Mutations in a nanobody designed against an ImmA/IrrE family metallo-endopeptidase

The target is an ImmA/IrrE family metallo-endopeptidase from Burkholderiaceae: MSSSGFIVSPRSKQTIRTIAHSILDSLQLNGREVPILKVLEFAIRDDDYSFEVLDKADMIARFGEDAEGITSHKDNMIGLRTDVYMGAFNGNGRDRFTAAHELGHYIMHANEGLALPRRCETSTQTFCDSEWQANQFAREFLVDIRQLHHFRSAAEIAQHFGVSQQVASIQLDEAKKMAPTGTISK

The starting nanobody (VHH), numbered sequentially along the chain, is: QVQLVESGGGLVQAGGSLRLSCAASERDLSIGSMGWFRQAPGKEREFVAAIKLITGKTDYADSVKGRFTISRDNNKNTISLQMNSLKPEDTAVYYCAAQLNWFLRVRGLRNLHWGQGTQVTVSS

This is the structural model for those sequences.
């Protein structure tokens, strides 16, 4: 993961899920694995947007730290450290998650720093924590809970969607919470 | 199908201002972006401005940069176009357009949903 979190506008789990699903539906994957690197490299076609692969020295020189990934709204870019890029290219679930995490920052965190509400400052950090929000986005984007009724286990989900067993288990539990009451607690 | 409802067109003197609005009818669908095109008599429809509804990122034609401002309101499927320093060459029918696919640009003209258009006339 990149640098430590910062305070952003509050977003509930459901709000982030809605955002992730809207963007996911634009890819028209029909339940297939997200080609996250192709999304970062080719699907975002805004003017001045760039996707960059950066080695450790480049990360430190440009951003002051050795980070796995970076999102810079000033530069309108998403970057991945070389080893994270190669891991994601080769199907590593953790590295694919890092890539999706940076997409979450790119989508949701463009306008932080302007007159933001201070409701989150002292008592509740989860919904205002940029890193929690980006992690929530990555889980919802990579593992579409609407598709999970097709699978019998977290292991099948992890294999199908190209994520870690831990991510698959979290999303499976979320899908179970959405089951109708009384008749479907199976 | 998404329906787009435009308002705010009219007649104004050169140097004046108008504000256009457009609302999309689909409340449960996420629209990726919305924007404006215009078409003067005898000319092709041309891109004016667009905004991505989730991120707020904007895109402008060179001919309107610095004079026009596109914005979204907190109501998720409504946009406005503030048009300042209007010139006679801004006279056109202005069309609202919606792109449901987040990854496609309004400027790219693919799979857009169109409004009926609203006339803007700038007198000299």
């Amino acid at each position: 993961m990149s640098s430590s979190g910062f305070i952003v506008s509050p977003r509930s789990k459901q709000t982030i899920r809605t955002i992730a699903h809207s963007i996911l539906d634009s890819l028209q994957l029909n339940g297939r694995e997200v080609p996250i690197l192709k999304v970062l490299e080719f699907a975002i076609r805004d003017d001045d947007y760039s996707f960059e692969v950066l080695d450790k020295a480049d990360m430190i020189a440009r951003f002051g730290e050795d980070a796995e990934g970076i999102t810079s709204h000033k530069d309108n870019m998403i970057g991945l450290r070389t080893d994270v890029y190669m891991g994601a290219f080769n199907g590593n679930g953790r590295d694919r998650f890092t890539a999706a995490h940076e997409l979450g920052h790119y989508i949701m965190h463009a306008n932080e720093g302007l007159a933001l509400p201070r409701r989150c400052e002292t008592s509740t950090q989860t919904f205002c924590d940029s890193e929690w929000q980006a992690n929530q986005f990555a889980r919802e984007f990579l593992v579409d809970i609407r598709q999970l009724h097709h699978f019998r286990s977290a292991a099948e989900i992890a294999q199908h969607f190209g994520v870690s067993q831990q991510v698959a288990s979290i999303q499976l539990d979320e899908a179970k919470k959405m089951a109708p009451t009384g008749t479907i607690s199976k | 199908q998404v329906q787009l409802v435009e308002s705010g067109g009219g007649l104004v003197q050169a140097g004046g201002s108008l504000r256009l609005s457009c609302a999309a009818s689909e409340r449960d669908l996420s629209i990726g972006s919305m924007g404006w095109f215009r078409q003067a008599p005898g000319k092709e429809r041309e891109f004016v401005a667009a905004i991505k509804l989730i991120t707020g990122k904007t895109d402008y034609a060179d001919s309107v940069k610095g004079r026009f401002t596109i914005s979204r309101d907190n109501n998720k499927n409504t946009i406005s176009l503030q048009m300042n320093s209007l010139k006679p060459e801004d006279t056109a029918v202005y069309y609202c357009a919606a792109q449901l696919n987040w990854f496609l640009r309004v400027r790219g003209l693919r799979n857009l949903h169109w409004g009926q258009g609203t006339q803007v006339t700038v007198s000299s």

All structures and binding effects described here are computed predictions; none is measured.

The first variant carries F103I in CDR3, where the binder's Phe103 lies against target Ile23, Ser26, Leu27, Val39, Ala43 and Ile44. Modeling suggests that F103I greatly loosens binding relative to the starting design, which remains the template (the best design so far). The variant cannot be placed reliably on the target. A smaller, branched isoleucine probably cannot span this mostly hydrophobic pocket as the ring does.

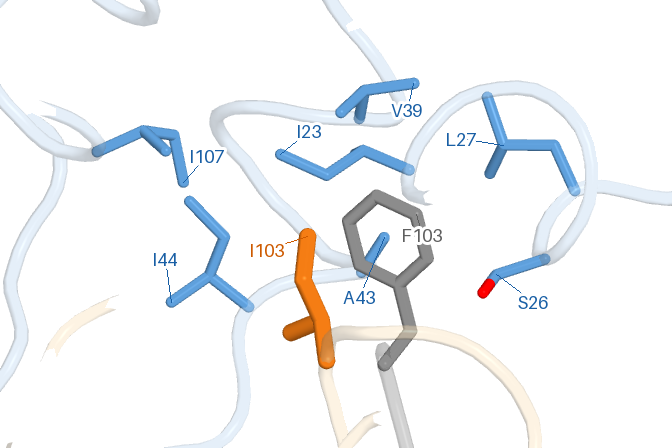
F103I is laid onto the earlier design's pose near target Ile23, Leu27, Val39 and Ile44, with the old side chain gray, the new one orange and target residues blue. Only one of the repeated predictions is pictured each time, with dashes for its possible hydrogen bonds; the text follows the consensus of the predictions, so the two can differ.

L104A shortens the neighboring CDR3 leucine, which has no persistent target contact. With this mutation, affinity will probably decrease. Ala104 also makes no lasting contact, and binder Asn101 loses its hydrogen bond to the backbone of target Ser26. The leucine may therefore help shape the loop.

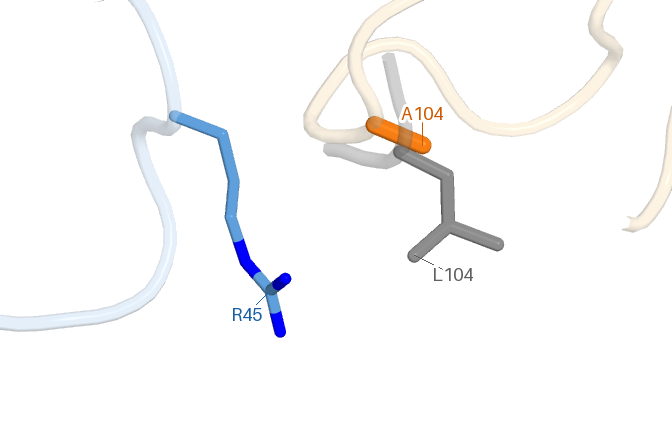
L104A is shown with target Arg45.

F103W puts a larger ring in place of the phenylalanine that sits among target Ile23, Leu27, Val39 and their neighbors. Swapping in tryptophan is predicted to leave a much weaker binder. No dependable binding geometry emerges, and the pocket is plausibly too confined for an indole.

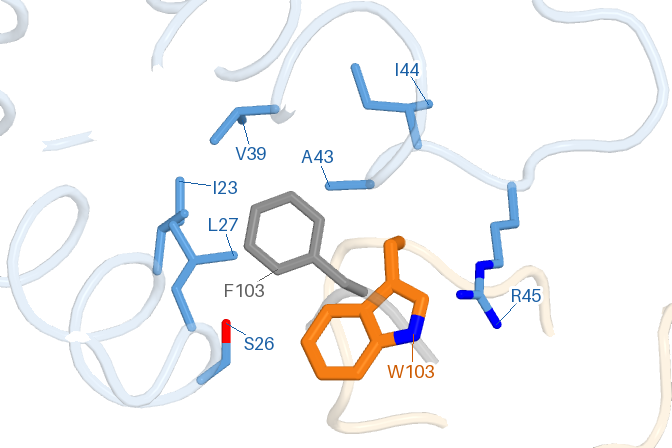
F103W is shown with target Ile23, Leu27, Val39, Ile44 and Arg45.

L109M changes a CDR3 leucine that does not consistently reach the target. This variant is flagged as probably tighter than the template, and it becomes the new template. Met109 has no regular partner on the target either, so the contacts do not explain the gain.

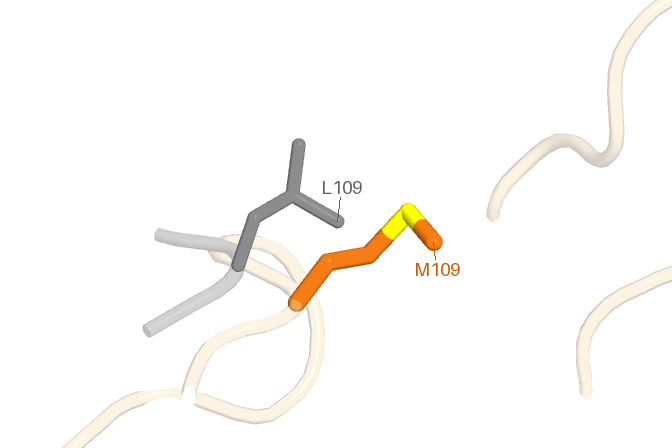
L109M is shown with no target residue near enough to draw.

I54V removes a methyl group from CDR2, where Ile54 rests on target Ile19 and Ile107. The modeled complex suggests that the mutation loosens binding relative to the template. Val54 keeps target Ile107 but loses Ile19, as though too short to bridge the two helices. Elsewhere, binder Arg105 leaves target Arg45, and binder Asp59 moves away from the similarly charged target Asp47.

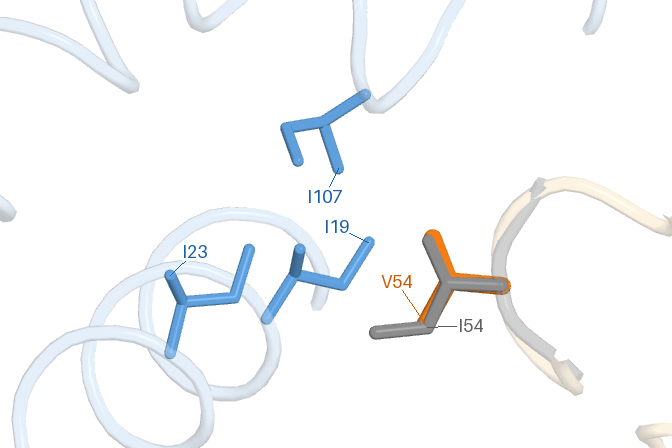
I54V is shown with target Ile19, Ile23 and Ile107.

F103Y adds a hydroxyl to the binder ring enclosed by target Ile23, Leu27, Val39 and Ile44. In that event, affinity will probably fall sharply. The model finds no trustworthy placement for the variant. Burying a polar group among aliphatic side chains is likely costly, and together with the isoleucine and tryptophan results this points to a pocket selective for both shape and nonpolar character.

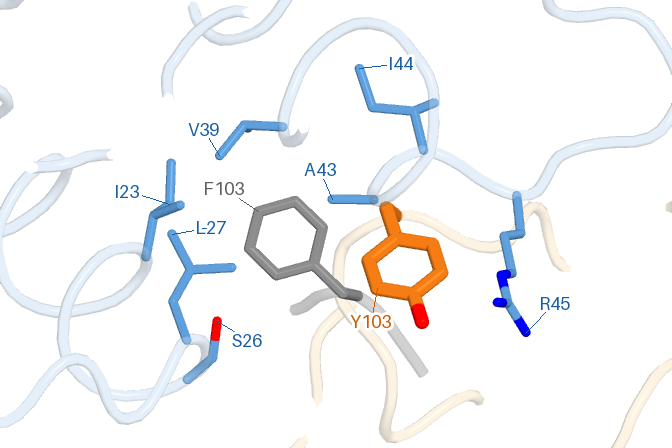
F103Y is shown with target Ile23, Leu27, Val39, Ala43 and Ile44.

The next variant combines L29F in CDR1 with T55S in CDR2. Binder Leu29 touches target Thr18 and Ile19, with a backbone hydrogen bond to Ser22; binder Thr55 touches target Ile107, with a backbone hydrogen bond to Asn111. Swapping in the pair is expected to give a stronger binder, and both mutations join L109M in the template.

Phe29 keeps the leucine's contacts and extends to target Thr15, whereas Ser55 only grazes target Ile107, Met108, Ala110 and Asn111. Binder Ile54 gains target Met108, binder Trp102 gains target Tyr106, and binder Phe103 forms a backbone-to-backbone hydrogen bond with target Arg45. Binder Lys57 loses contact with target Asp46. Broader coverage of the helix and closer seating of the loops could both contribute, but this variant cannot apportion the credit.

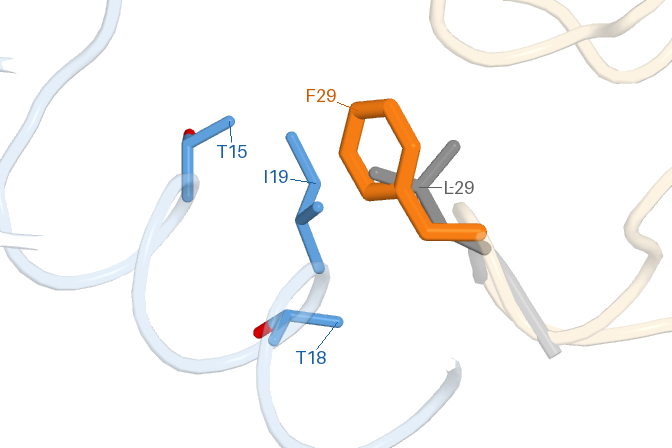
L29F is shown with target Thr15, Thr18 and Ile19.

W102F shrinks a CDR3 aromatic that contacts target Ile23, Ile44, Tyr106 and Ile107 and hydrogen-bonds through its backbone to target Ser26. The variant is flagged as probably much looser than the template. Phe102 retains Ile23, Ile107 and the hydrogen bond but no longer reaches Ile44 or Tyr106. Binder Phe29 also loses its packing against target Thr15, Thr18 and Ile19, suggesting that the broad indole helps seat CDR1 as well.

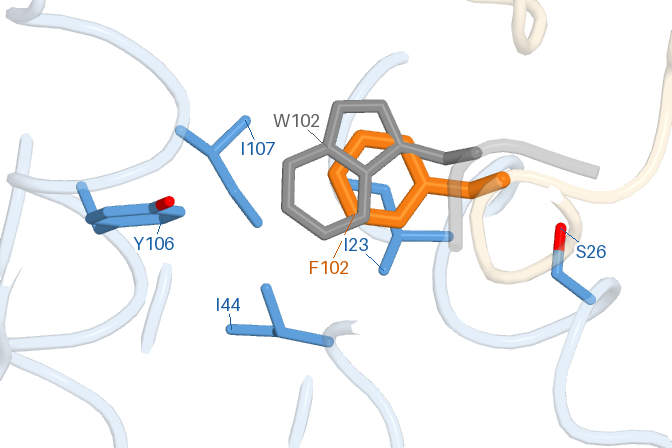
W102F is shown with target Ile23, Ser26, Ile44, Tyr106 and Ile107.

K52Y is then paired with W102F. Lys52 in CDR2 forms a salt bridge with target Asp46, while Trp102 covers the target patch around Ile23 and Ile107. Modeling suggests that the pair greatly loosens binding. No credible complex is obtained, so contacts cannot be assigned. W102F is already unfavorable alone, which leaves the share due to K52Y unclear from this variant.

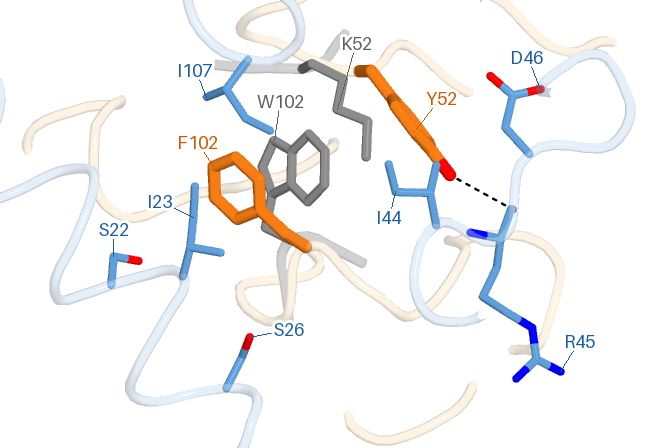
W102F and K52Y are shown with target Ile23, Ile44, Asp46 and Ile107.

Another variant joins I54V to L100W. Binder Ile54 now contacts target Ile19, Ile23, Ile107 and Met108, and Leu100 in CDR3 only brushes target Ser26. With both mutations, affinity will probably decrease substantially. Val54 loses Ile23, Trp100 still makes only glancing contact with Ser26, and the backbone bond between binder Phe103 and target Arg45 disappears. Poorer filling at position 54 is a plausible cause, although a cost from the tryptophan cannot be excluded.

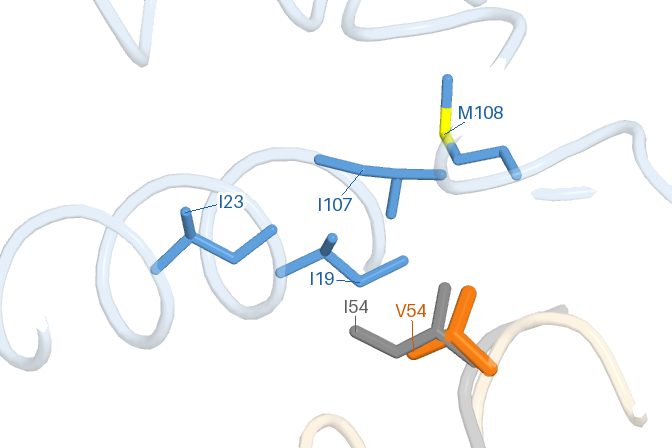
I54V is shown with target Ile19, Ile23, Ile107 and Met108.

F29L with W102F reduces two binder aromatics, Phe29 on target Thr15, Thr18 and Ile19, and Trp102 on target Ile23, Ile44, Tyr106 and Ile107. Swapping in both is predicted to leave a far weaker binder. Leu29 has no stable contact, and Phe102 keeps only target Ile23 and the backbone bond to Ser26. Binder Asp59 also moves away from target Asp47. Because leucine did reach the helix when Trp102 was present, its detachment may follow from W102F.

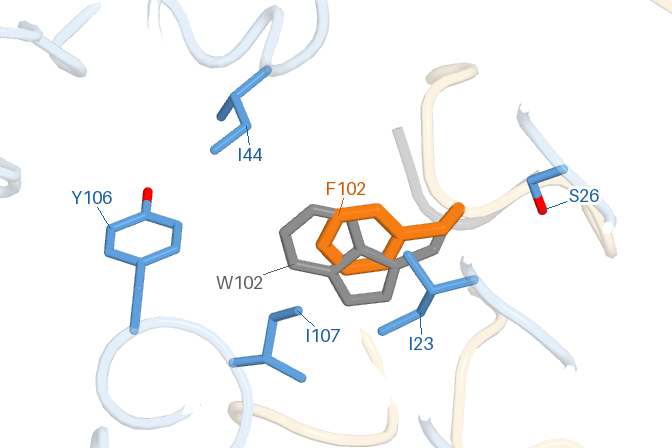
W102F is shown among target Ile23, Ser26, Ile44, Tyr106 and Ile107.

K52Y alone replaces the binder lysine that pairs with target Asp46. It is flagged as probably far looser than the template. The variant has no well-defined bound position, even with Trp102 intact. Tyrosine removes a positive charge beside an acidic target loop and introduces a rigid, bulky ring; either change could be responsible.

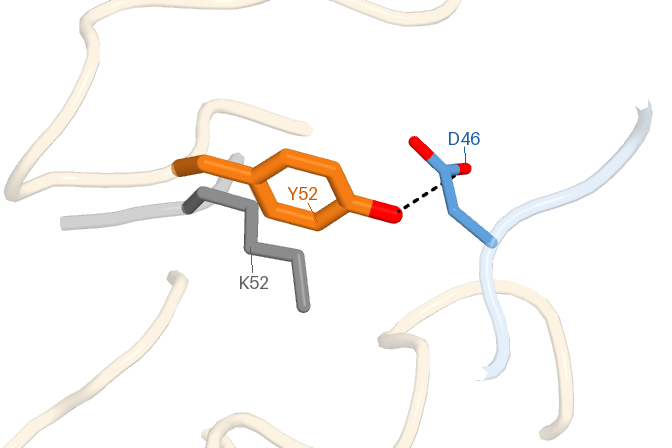
K52Y is shown with target Asp46.

I54V is next made alone on the current template, where the isoleucine meets target Ile19, Ile23, Ile107 and Met108. The modeled complex suggests that it greatly loosens binding. Val54 again loses Ile23, and binder Phe103 again loses its backbone bond to target Arg45. These losses thus do not require L100W, and the extra reach of isoleucine appears to matter in both templates examined.

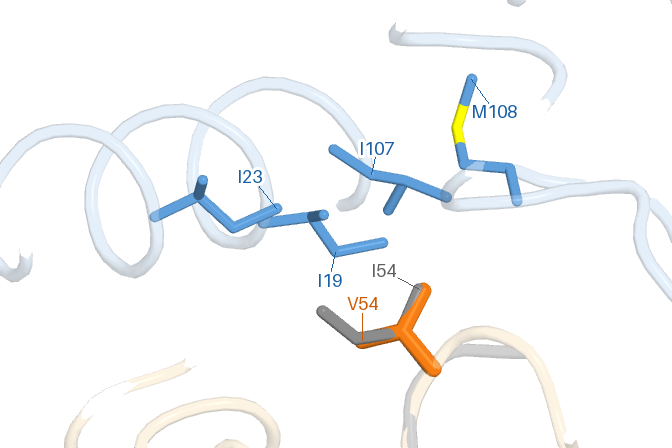
I54V is shown among target Ile19, Ile23, Ile107 and Met108.

S55T is combined with W102F. Binder Ser55 skims target Ile107, Met108, Ala110 and Asn111, and Trp102 lies on target Ile23, Ile44, Tyr106 and Ile107. With these mutations, affinity will probably decrease. Thr55 makes only light contacts, and Phe102 loses Ile44 and Tyr106. The nanobody shifts, so that its Phe29 gives up packing against target Thr15, Thr18 and Ile19 while its Ile31 meets target Ser22 and Ile23. That new packing may explain why the predicted loss is milder than for W102F alone.

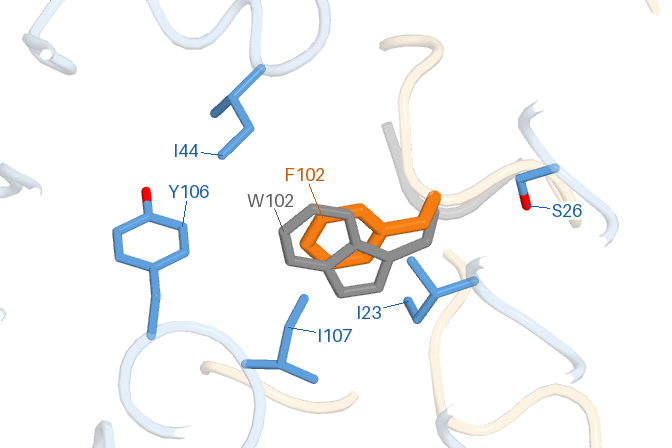
W102F is shown beside target Ile23, Ser26, Ile44, Tyr106 and Ile107.

W102L substitutes an aliphatic side chain for the binder indole that spans target Ile23, Ile44, Tyr106 and Ile107. Swapping in leucine is expected to leave a much weaker binder. The variant has no reliable placement. Taken with the phenylalanine variants, this suggests that hydrophobicity alone is insufficient and that the patch calls for a large, flat ring.

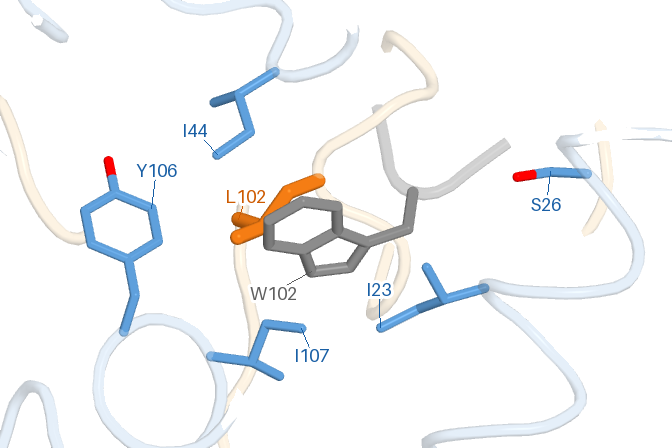
W102L is shown with target Ile23, Ser26, Ile44, Tyr106 and Ile107.

S55T alone returns threonine to the CDR2 position where serine lightly touches target Ile107, Met108, Ala110 and Asn111. It is flagged as probably looser than the template. Thr55 recovers its packing against Ile107 and its backbone bond to Asn111, but binder Ile54 loses target Met108 and binder Phe103 loses its bond to target Arg45. This isolates a predicted benefit of serine, whose smaller size perhaps lets the other interface residues settle more closely.

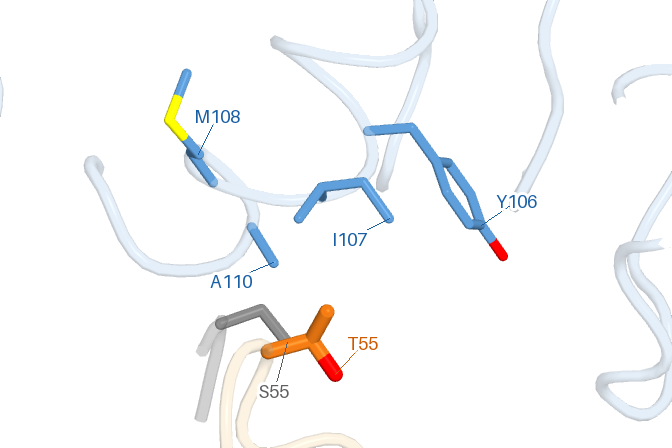
S55T is shown with target Tyr106, Ile107, Met108 and Ala110.

N101Y changes the CDR3 asparagine that rests against target Ser26. Modeling suggests that it greatly loosens binding relative to the template. No convincing bound arrangement is found. A bulky ring here may crowd the target helix or distort the loop that presents Trp102 and Phe103.

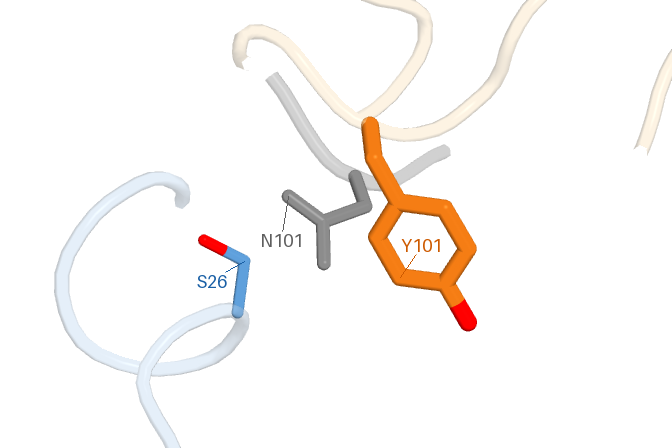
N101Y is shown with target Ser26.

S33E introduces a negative charge in CDR1, where Ser33 has no sustained target contact. With this mutation, affinity will probably increase, and the variant becomes the template. Glu33 makes no lasting contact either, but the charge pairs rearrange. Binder Arg105 switches its salt bridge from target Asp47 to Asp46, which binder Lys52 releases. Binder Asp59 is no longer close to target Asp47, although binder Arg110 approaches the similarly charged target Arg45. The gain is presumably indirect, and it suggests that the Lys52 salt bridge is dispensable here, so ring bulk may better explain K52Y.

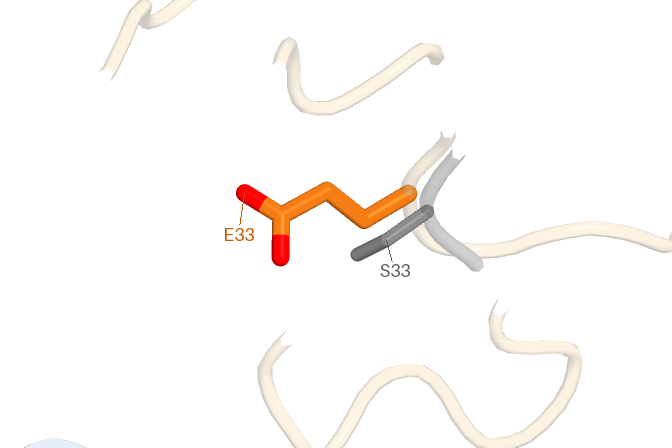
S33E is shown with no target residue near enough to draw.

The best design overall carries L29F, S33E, T55S and L109M: QVQLVESGGGLVQAGGSLRLSCAASERDFSIGEMGWFRQAPGKEREFVAAIKLISGKTDYADSVKGRFTISRDNNKNTISLQMNSLKPEDTAVYYCAAQLNWFLRVRGMRNLHWGQGTQVTVSS

It is predicted to bind far better than the starting nanobody, and its interface is modeled with confidence. Around the hydrophobic contacts, the backbone of binder Ile54 hydrogen-bonds to target Arg11, and those of binder Ser55 and Gly56 to target Asn111. Binder Lys57 hydrogen-bonds to target Asn76 and touches Ala110, while binder Leu104 lies against target Arg45.

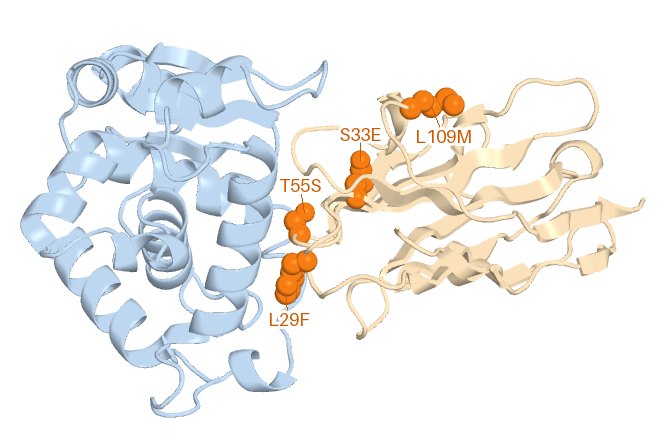
The whole final complex is shown with the target pale blue, the binder pale orange and the side chains that differ from the start as orange spheres.

For this target, the predictions favor a closely fitted hydrophobic core built from binder positions 103, 102 and 54. They favor phenylalanine at 103 for the pocket lined by target Ile23, Leu27, Val39, Ala43 and Ile44, tryptophan at 102 across target Ile23, Tyr106 and Ile107, and isoleucine at 54 between target Ile19, Ile107 and Met108. At the binder's rim they prefer serine to threonine at 55, asparagine to tyrosine at 101 and leucine to alanine at 104. Binder Phe29 covers target Thr15, Thr18 and Ile19, and binder Arg105 pairs with target Asp46, although neither contribution is tested alone. Binder Glu33 and Met109 are favored without steady contact of their own. The predictions argue against shrinking binder residues 54 or 102, changing the size or polarity of the ring at 103, and placing tyrosine at 52 or 101.